Scientist: The target is a DUF4406 domain-containing protein. What is the site like where our 63-residue minibinder sits?

Colleague: It is a mostly helical surface, with exposed hydrophobic side chains bordered by charged ones. The structures are all modelled, and every statement about binding is a prediction from those models, not a measurement.

Scientist: Here is the target sequence: MNRIYIAGPMSGVPGLNYPEFNSVAKGLRELGYHVENPAENTPPTCGSWEGYMRLAVAQLVTCDEIHMLRGWRQSRGALVEHRLAVDLGLLVSGAPA

The binder starts from this parent sequence: GVDAKEILKKVFPSLADAVERPGFPPLVVEHDGKWYVIVLDRAFEITEEAARAIKRRLERLSQ

Structure prediction before any mutation:
């Protein structure tokens, strides 16, 4: 029943952190989570940062927890997701910094 | 990204100057049939379903 969203840096080098997102998603699913993994999303039609963030917000608001990957403080998208999750009372796990 | 201040000037003018302050809380607004969530001085267009989910969570936290 617990739904968890994975947040962290995805931009920069294509595919840089997709393996980390997918590995963490696999582990969380094995623990019984329903995982919202943005690395598995179909890219938005517009391709813009705003389009990606719209998808992220839609997923995040259905979740009970957010899991932060290493380097998330260096990602503007992950900072927005973290702030929203904290203010919505989601449980936070993963990398502190 | 759409500047949250532009949206707020239309919907909640009294909050438009405050949105740029650190610690401004997330806010859900409707404007011209569209829904937005305002986070860290940015406005993201969202679905009505997402807007309702955010509002329900914020209401529960205020109890």
């Amino acid at each position: 029943m617990n739904r968890i969203y994975i947040a962290g840096p995805m931009s920069g080098v294509p595919g840089l952190n997709y393996p980390e997102f997918n590995s963490v998603a696999k582990g969380l699913r094995e623990l019984g989570y329903h995982v919202e993994n943005p690395a598995e999303n179909t890219p938005p039609t517009c391709g813009s940062w705003e389009g990606y963030m719209r998808l992220a917000v839609a997923q995040l608001v259905t979740c009970d927890e957010i899991h932060m990957l290493r380097g998330w403080r260096q990602s503007r998208g992950a900072l927005v997701e973290h702030r929203l999750a904290v203010d919505l009372g989601l449980l936070v796990s993963g990398a502190p910094a | 990204g759409v500047d949250a201040k532009e949206i707020l000037k239309k919907v909640f003018p009294s909050l438009a100057d405050a949105v740029e302050r650190p610690g401004f809380p997330p806010l859900v607004v409707e404007h011209d049939g569209k829904w937005y969530v305002i986070v860290l001085d940015r406005a993201f267009e969202i679905t009505e379903e997402a807007a309702r989910a955010i509002k329900r969570r914020l209401e529960r936290l205020s109890q």

The first trial changes the binder's E to D at position 45. This strand residue lies against target R54, forming a salt bridge and a backbone hydrogen bond. What happens?

Colleague: Predicted stability stays about the same. D45 keeps the salt bridge but loses the hydrogen bond, which suggests that bond is dispensable. The parent sequence stands.

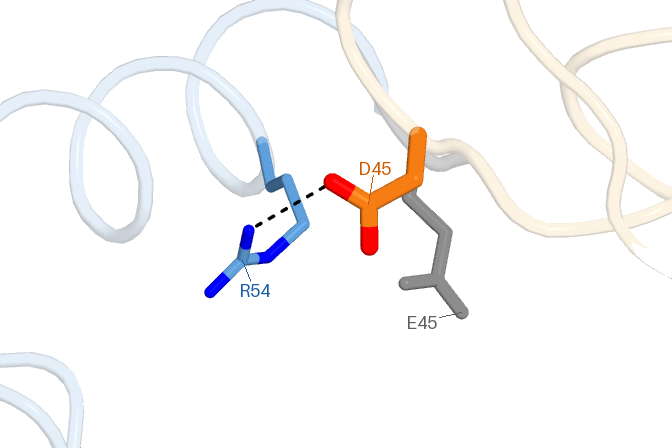
E to D at position 45 beside target R54, with the old side chain gray, the new one orange and target residues blue. Dashes in these pictures mark polar contacts in a single prediction; the text counts only contacts that most of the models share.

Scientist: What about P to W at position 25 with P to Q at position 26? In this binder loop, P25 grazes target R83, while P26 rests on target L84 and D87.

Colleague: The pair is predicted to destabilize the complex. No reliable binding pose emerges, so there are no new contacts to interpret. Losing two prolines may loosen the loop, but neither mutation can be singled out.

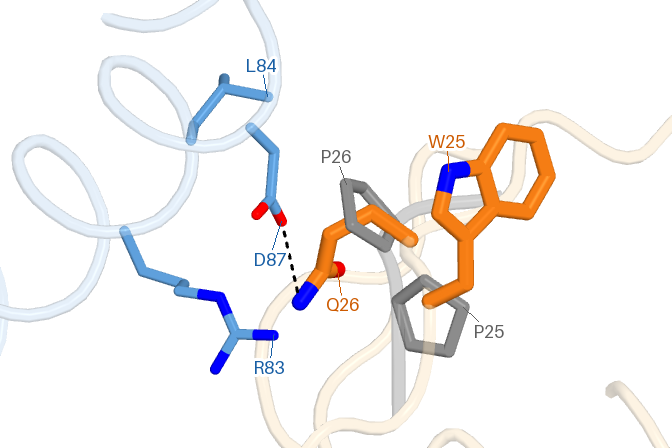
P to W at position 25 and P to Q at position 26, with target R83, L84 and D87.

Scientist: Next come L to F at position 40 and E to K at position 45. The binder's loop residue L40 touches target V80 and R83, and E45 pairs with target R54.

Colleague: Together they are expected to destabilize the complex, and the binder's placement becomes uncertain. The ring might crowd the target helix, or lysine might repel R54. This trial cannot separate the two.

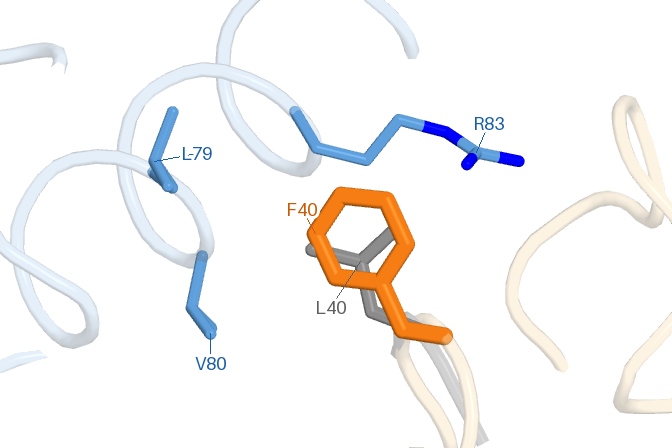
L to F at position 40, with target L79, V80 and R83.

Scientist: Binder F44, on a strand, nestles against target W49, M53 and V80. How does F to Y at position 44 fare?

Colleague: It is predicted to destabilize the complex, leaving no dependable pose. Tyrosine adds only a hydroxyl, so this hydrophobic patch probably lacks the room or a hydrogen-bond partner for it.

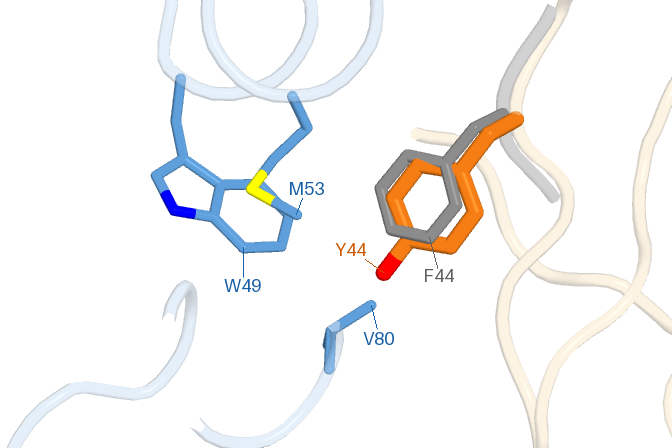
F to Y at position 44, overlaid on the parent pose with target W49, M53 and V80.

Scientist: Take P to A at position 26 with R to Y at position 57. P26 contacts target L84 and D87. From a binder helix, R57 touches target L88, hydrogen-bonds to the backbone of target C63 and forms a salt bridge with target D64.

Colleague: The prediction is a destabilized complex, with no clear placement of the binder. Tyrosine may be unable to reproduce arginine's polar contacts, though the loop mutation could also contribute.

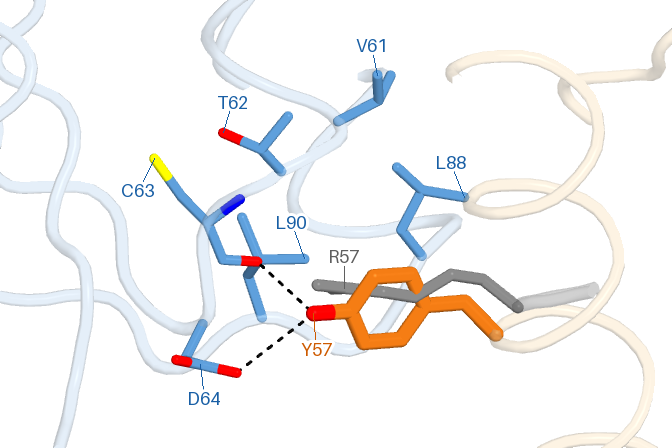
R to Y at position 57, with target V61, C63, D64 and L88.

Scientist: And G in place of the glutamate that pairs with target R54, that is, E to G at position 45?

Colleague: The modelled complex is about as stable as before. Glycine hardly reaches R54, and binder L61 loses contact with target G89. The salt bridge apparently adds little, perhaps because water competes for both charges. The parent sequence is unchanged.

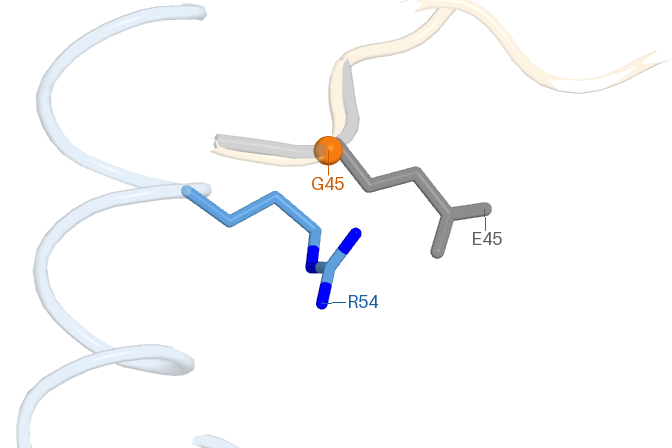
E to G at position 45, beside target R54.

Scientist: Another trial combines A to E at position 50 with R to K at position 57. Binder A50 just brushes target V61, while R57, on the same helix, reaches target C63, D64 and L88.

Colleague: This combination is predicted to destabilize the complex, and it yields no trustworthy pose. A carboxylate beside hydrophobic V61 could be costly, but this trial alone cannot rule out the lysine.

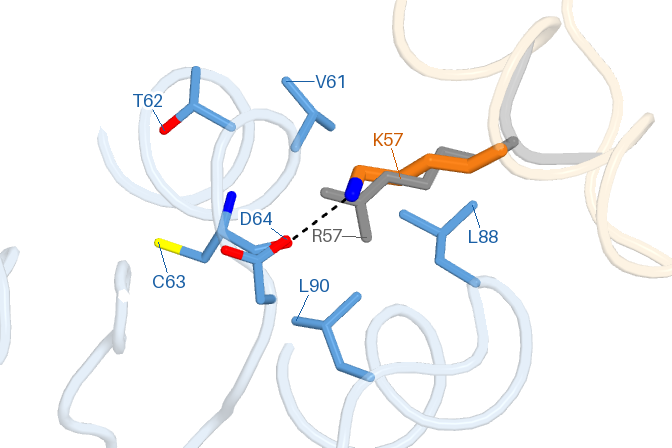
R to K at position 57, with target V61, C63, D64 and L88.

Scientist: Binder A53, also on that helix, sits against target V61. What does A to W at position 53 do?

Colleague: It makes no appreciable difference to predicted stability and is not kept. Tryptophan touches target V61 and T62. Elsewhere, binder V39 gains target L84 while binder R42 loses target W49, so gains and losses may cancel.

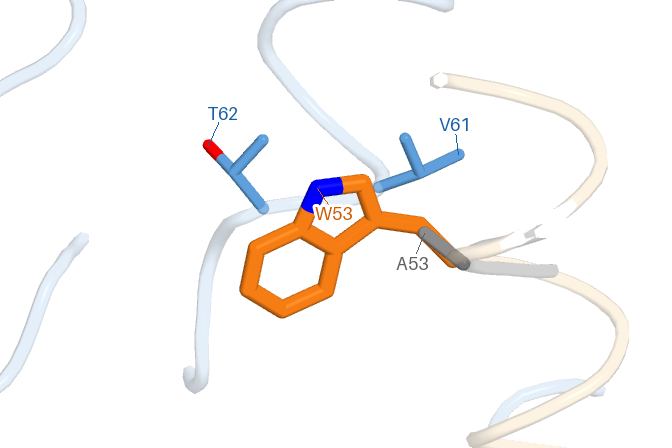
A to W at position 53, with target V61 and T62.

Scientist: How about E to W at position 45, replacing the salt-bridge partner of target R54?

Colleague: Predicted stability holds level, so the parent sequence keeps E45. Tryptophan lies against R54 without the salt bridge or backbone hydrogen bond. With aspartate, glycine and tryptophan all tolerated, this side chain seems to matter little.

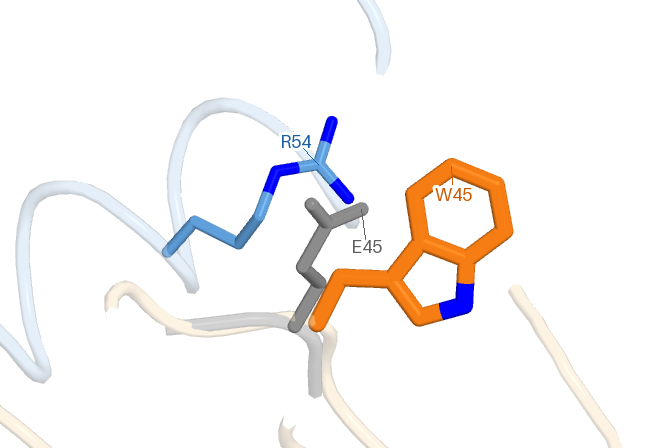
E to W at position 45, beside target R54.

Scientist: Now R to E at position 57, alone. The arginine contacts target C63, D64 and L88.

Colleague: Reversing the charge is predicted to destabilize the complex, and the binder finds no convincing pose. Glutamate's side chain cannot donate a hydrogen bond to a backbone carbonyl, and it probably repels D64.

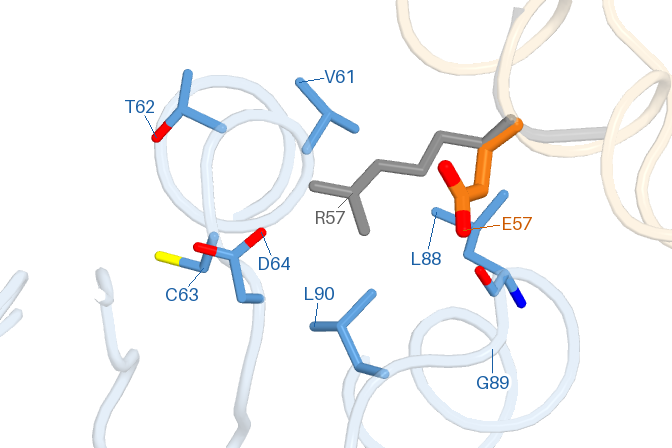
R to E at position 57, overlaid on the parent pose with target V61, C63, D64 and L88.

Scientist: What about A to V at position 50 with R to K at position 57? Again, A50 skims target V61, and R57 meets target C63, D64 and L88.

Colleague: These mutations are predicted to stabilize the complex, and both enter the parent sequence. V50 fits against target A58 and V61. K57 touches target V61 and L88 and keeps the C63 hydrogen bond, without the D64 salt bridge. Binder E45 loses its polar contacts with target R54, and binder I46 leaves target V57, while binder V39 gains target L84.

The earlier pair with glutamate at 50 also carried K57, so with lysine present, valine is favored over glutamate, probably because the patch is nonpolar. Whether lysine itself helps remains unresolved.

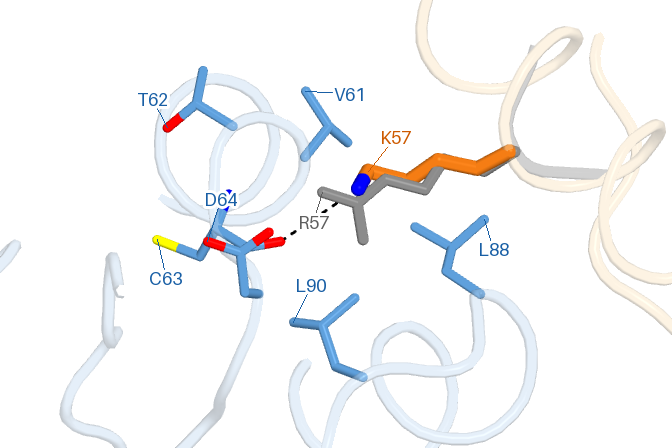
R to K at position 57, with target V61, C63, D64 and L88.

Scientist: On that parent sequence comes G to D at position 23. This loop glycine makes only glancing contact with target R83.

Colleague: The mutation is expected to stabilize the complex and is carried forward. D23 also scarcely touches R83, so the contacts do not explain the gain. Longer-range attraction between the opposite charges is one possibility.

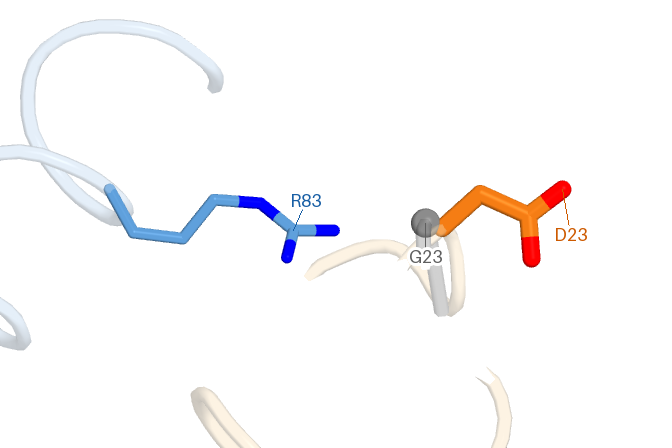
G to D at position 23, near target R83.

Scientist: Then A to I at position 53? In the current parent sequence, this alanine only grazes target V61.

Colleague: Isoleucine is predicted to stabilize the complex, so it stays. It settles against V61, although binder V50 loses that contact in this model. A branched aliphatic side chain may fit here better than tryptophan's broad ring, but those two trials have different parent sequences.

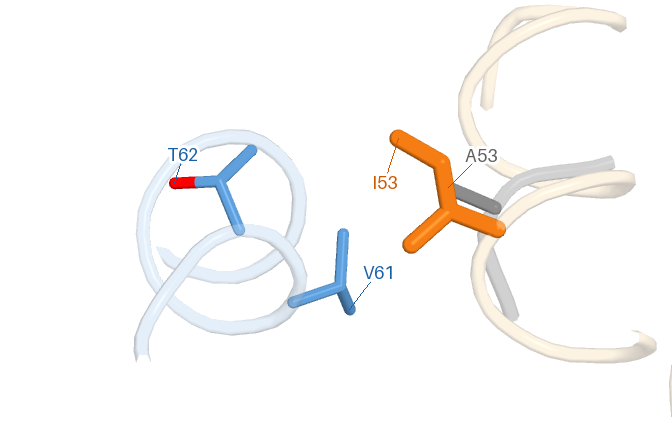
A to I at position 53, with target V61 and T62.

Scientist: Binder P26 still rests on target L84 and D87. What follows from P to V at position 26?

Colleague: A stabilized complex is predicted, and V26 joins the parent sequence. It keeps both contacts and adds a backbone hydrogen bond to D87, plausibly through the amide hydrogen that proline lacks. Glutamine and alanine have that hydrogen too, but their accompanying mutations may have masked any benefit, or they may fit less snugly against L84.

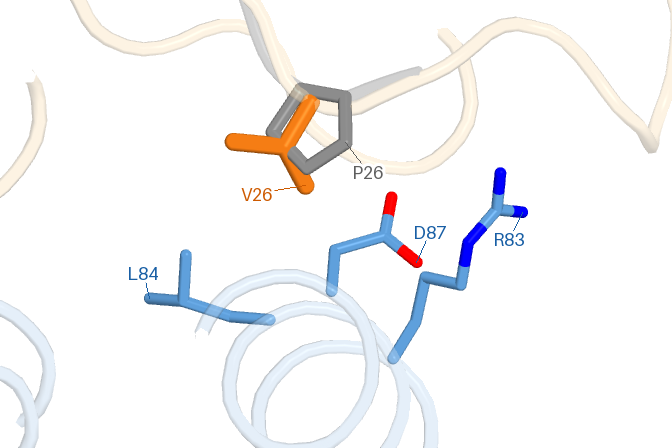
P to V at position 26, with target R83, L84 and D87.

Scientist: What about S to A at position 62? This helical serine has no consistent contact with the target.

Colleague: The predicted effect is neutral, and serine stays. Alanine makes no lasting contact either, which probably explains the result. Binder R42 gains a contact with target R76, to no evident benefit.

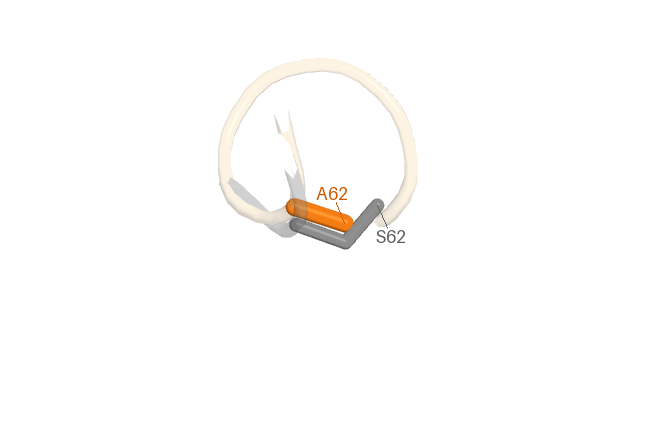
S to A at position 62, with no target residue close enough to draw.

Scientist: And H to Y at position 31, a strand residue with no persistent target contact?

Colleague: Computed stability is essentially unchanged, so histidine remains. Tyrosine does not engage the target either, and the position appears to lie outside the interface.

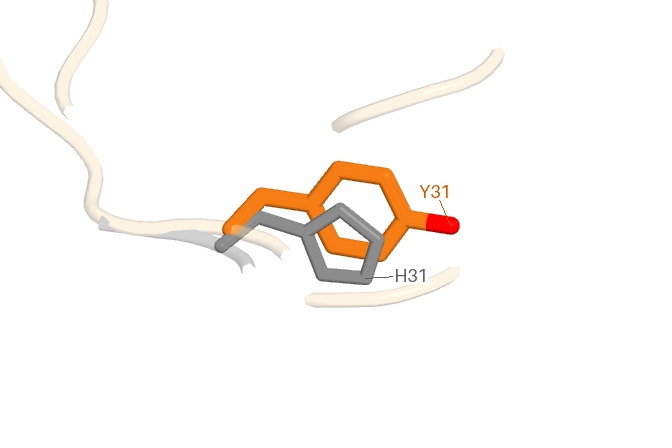
H to Y at position 31, with no target residue near enough to show.

Scientist: Which design comes out best overall?

Colleague: The one carrying D23, V26, V50, I53 and K57. It is predicted to form a far more stable complex than the starting design, with a confidently modelled interface.

Its sequence is: GVDAKEILKKVFPSLADAVERPDFPVLVVEHDGKWYVIVLDRAFEITEEVARIIKRKLERLSQ

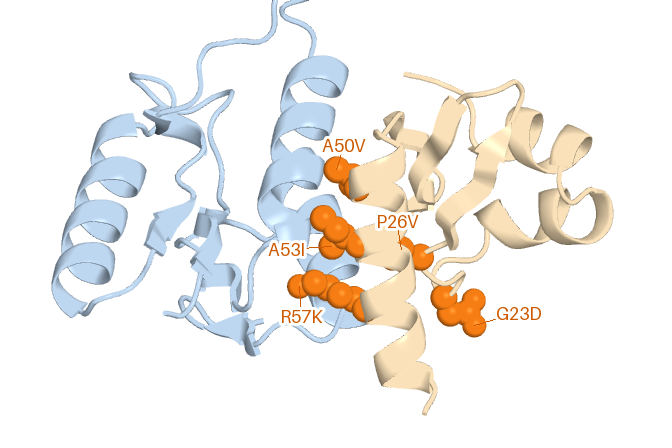
The whole final complex, with the target pale blue, the binder pale orange and side chains that differ from the start as orange spheres.

Scientist: So what does this target want from a binder?

Colleague: The predictions favor hydrophobic coverage of its helices, edged with backbone hydrogen bonds. Binder F44 covers target W49, M53 and V80, while binder V39 and L40 meet target V80 and R83. Branched nonpolar residues at binder positions 50 and 53 suit the patch around target V61, and binder L58 and L61 lie against target L88.

At binder position 57, the models favor a long, positive hydrogen-bond donor that reaches the backbone of target C63. In the binder loop, they favor aspartate at 23 near target R83, and valine at 26 with its backbone bonded to target D87.

They argue against tyrosine at 44, glutamate at 57 and, at least alongside K57, glutamate at 50. The single mutations tried at 31, 45 and 62 offer no predicted gain.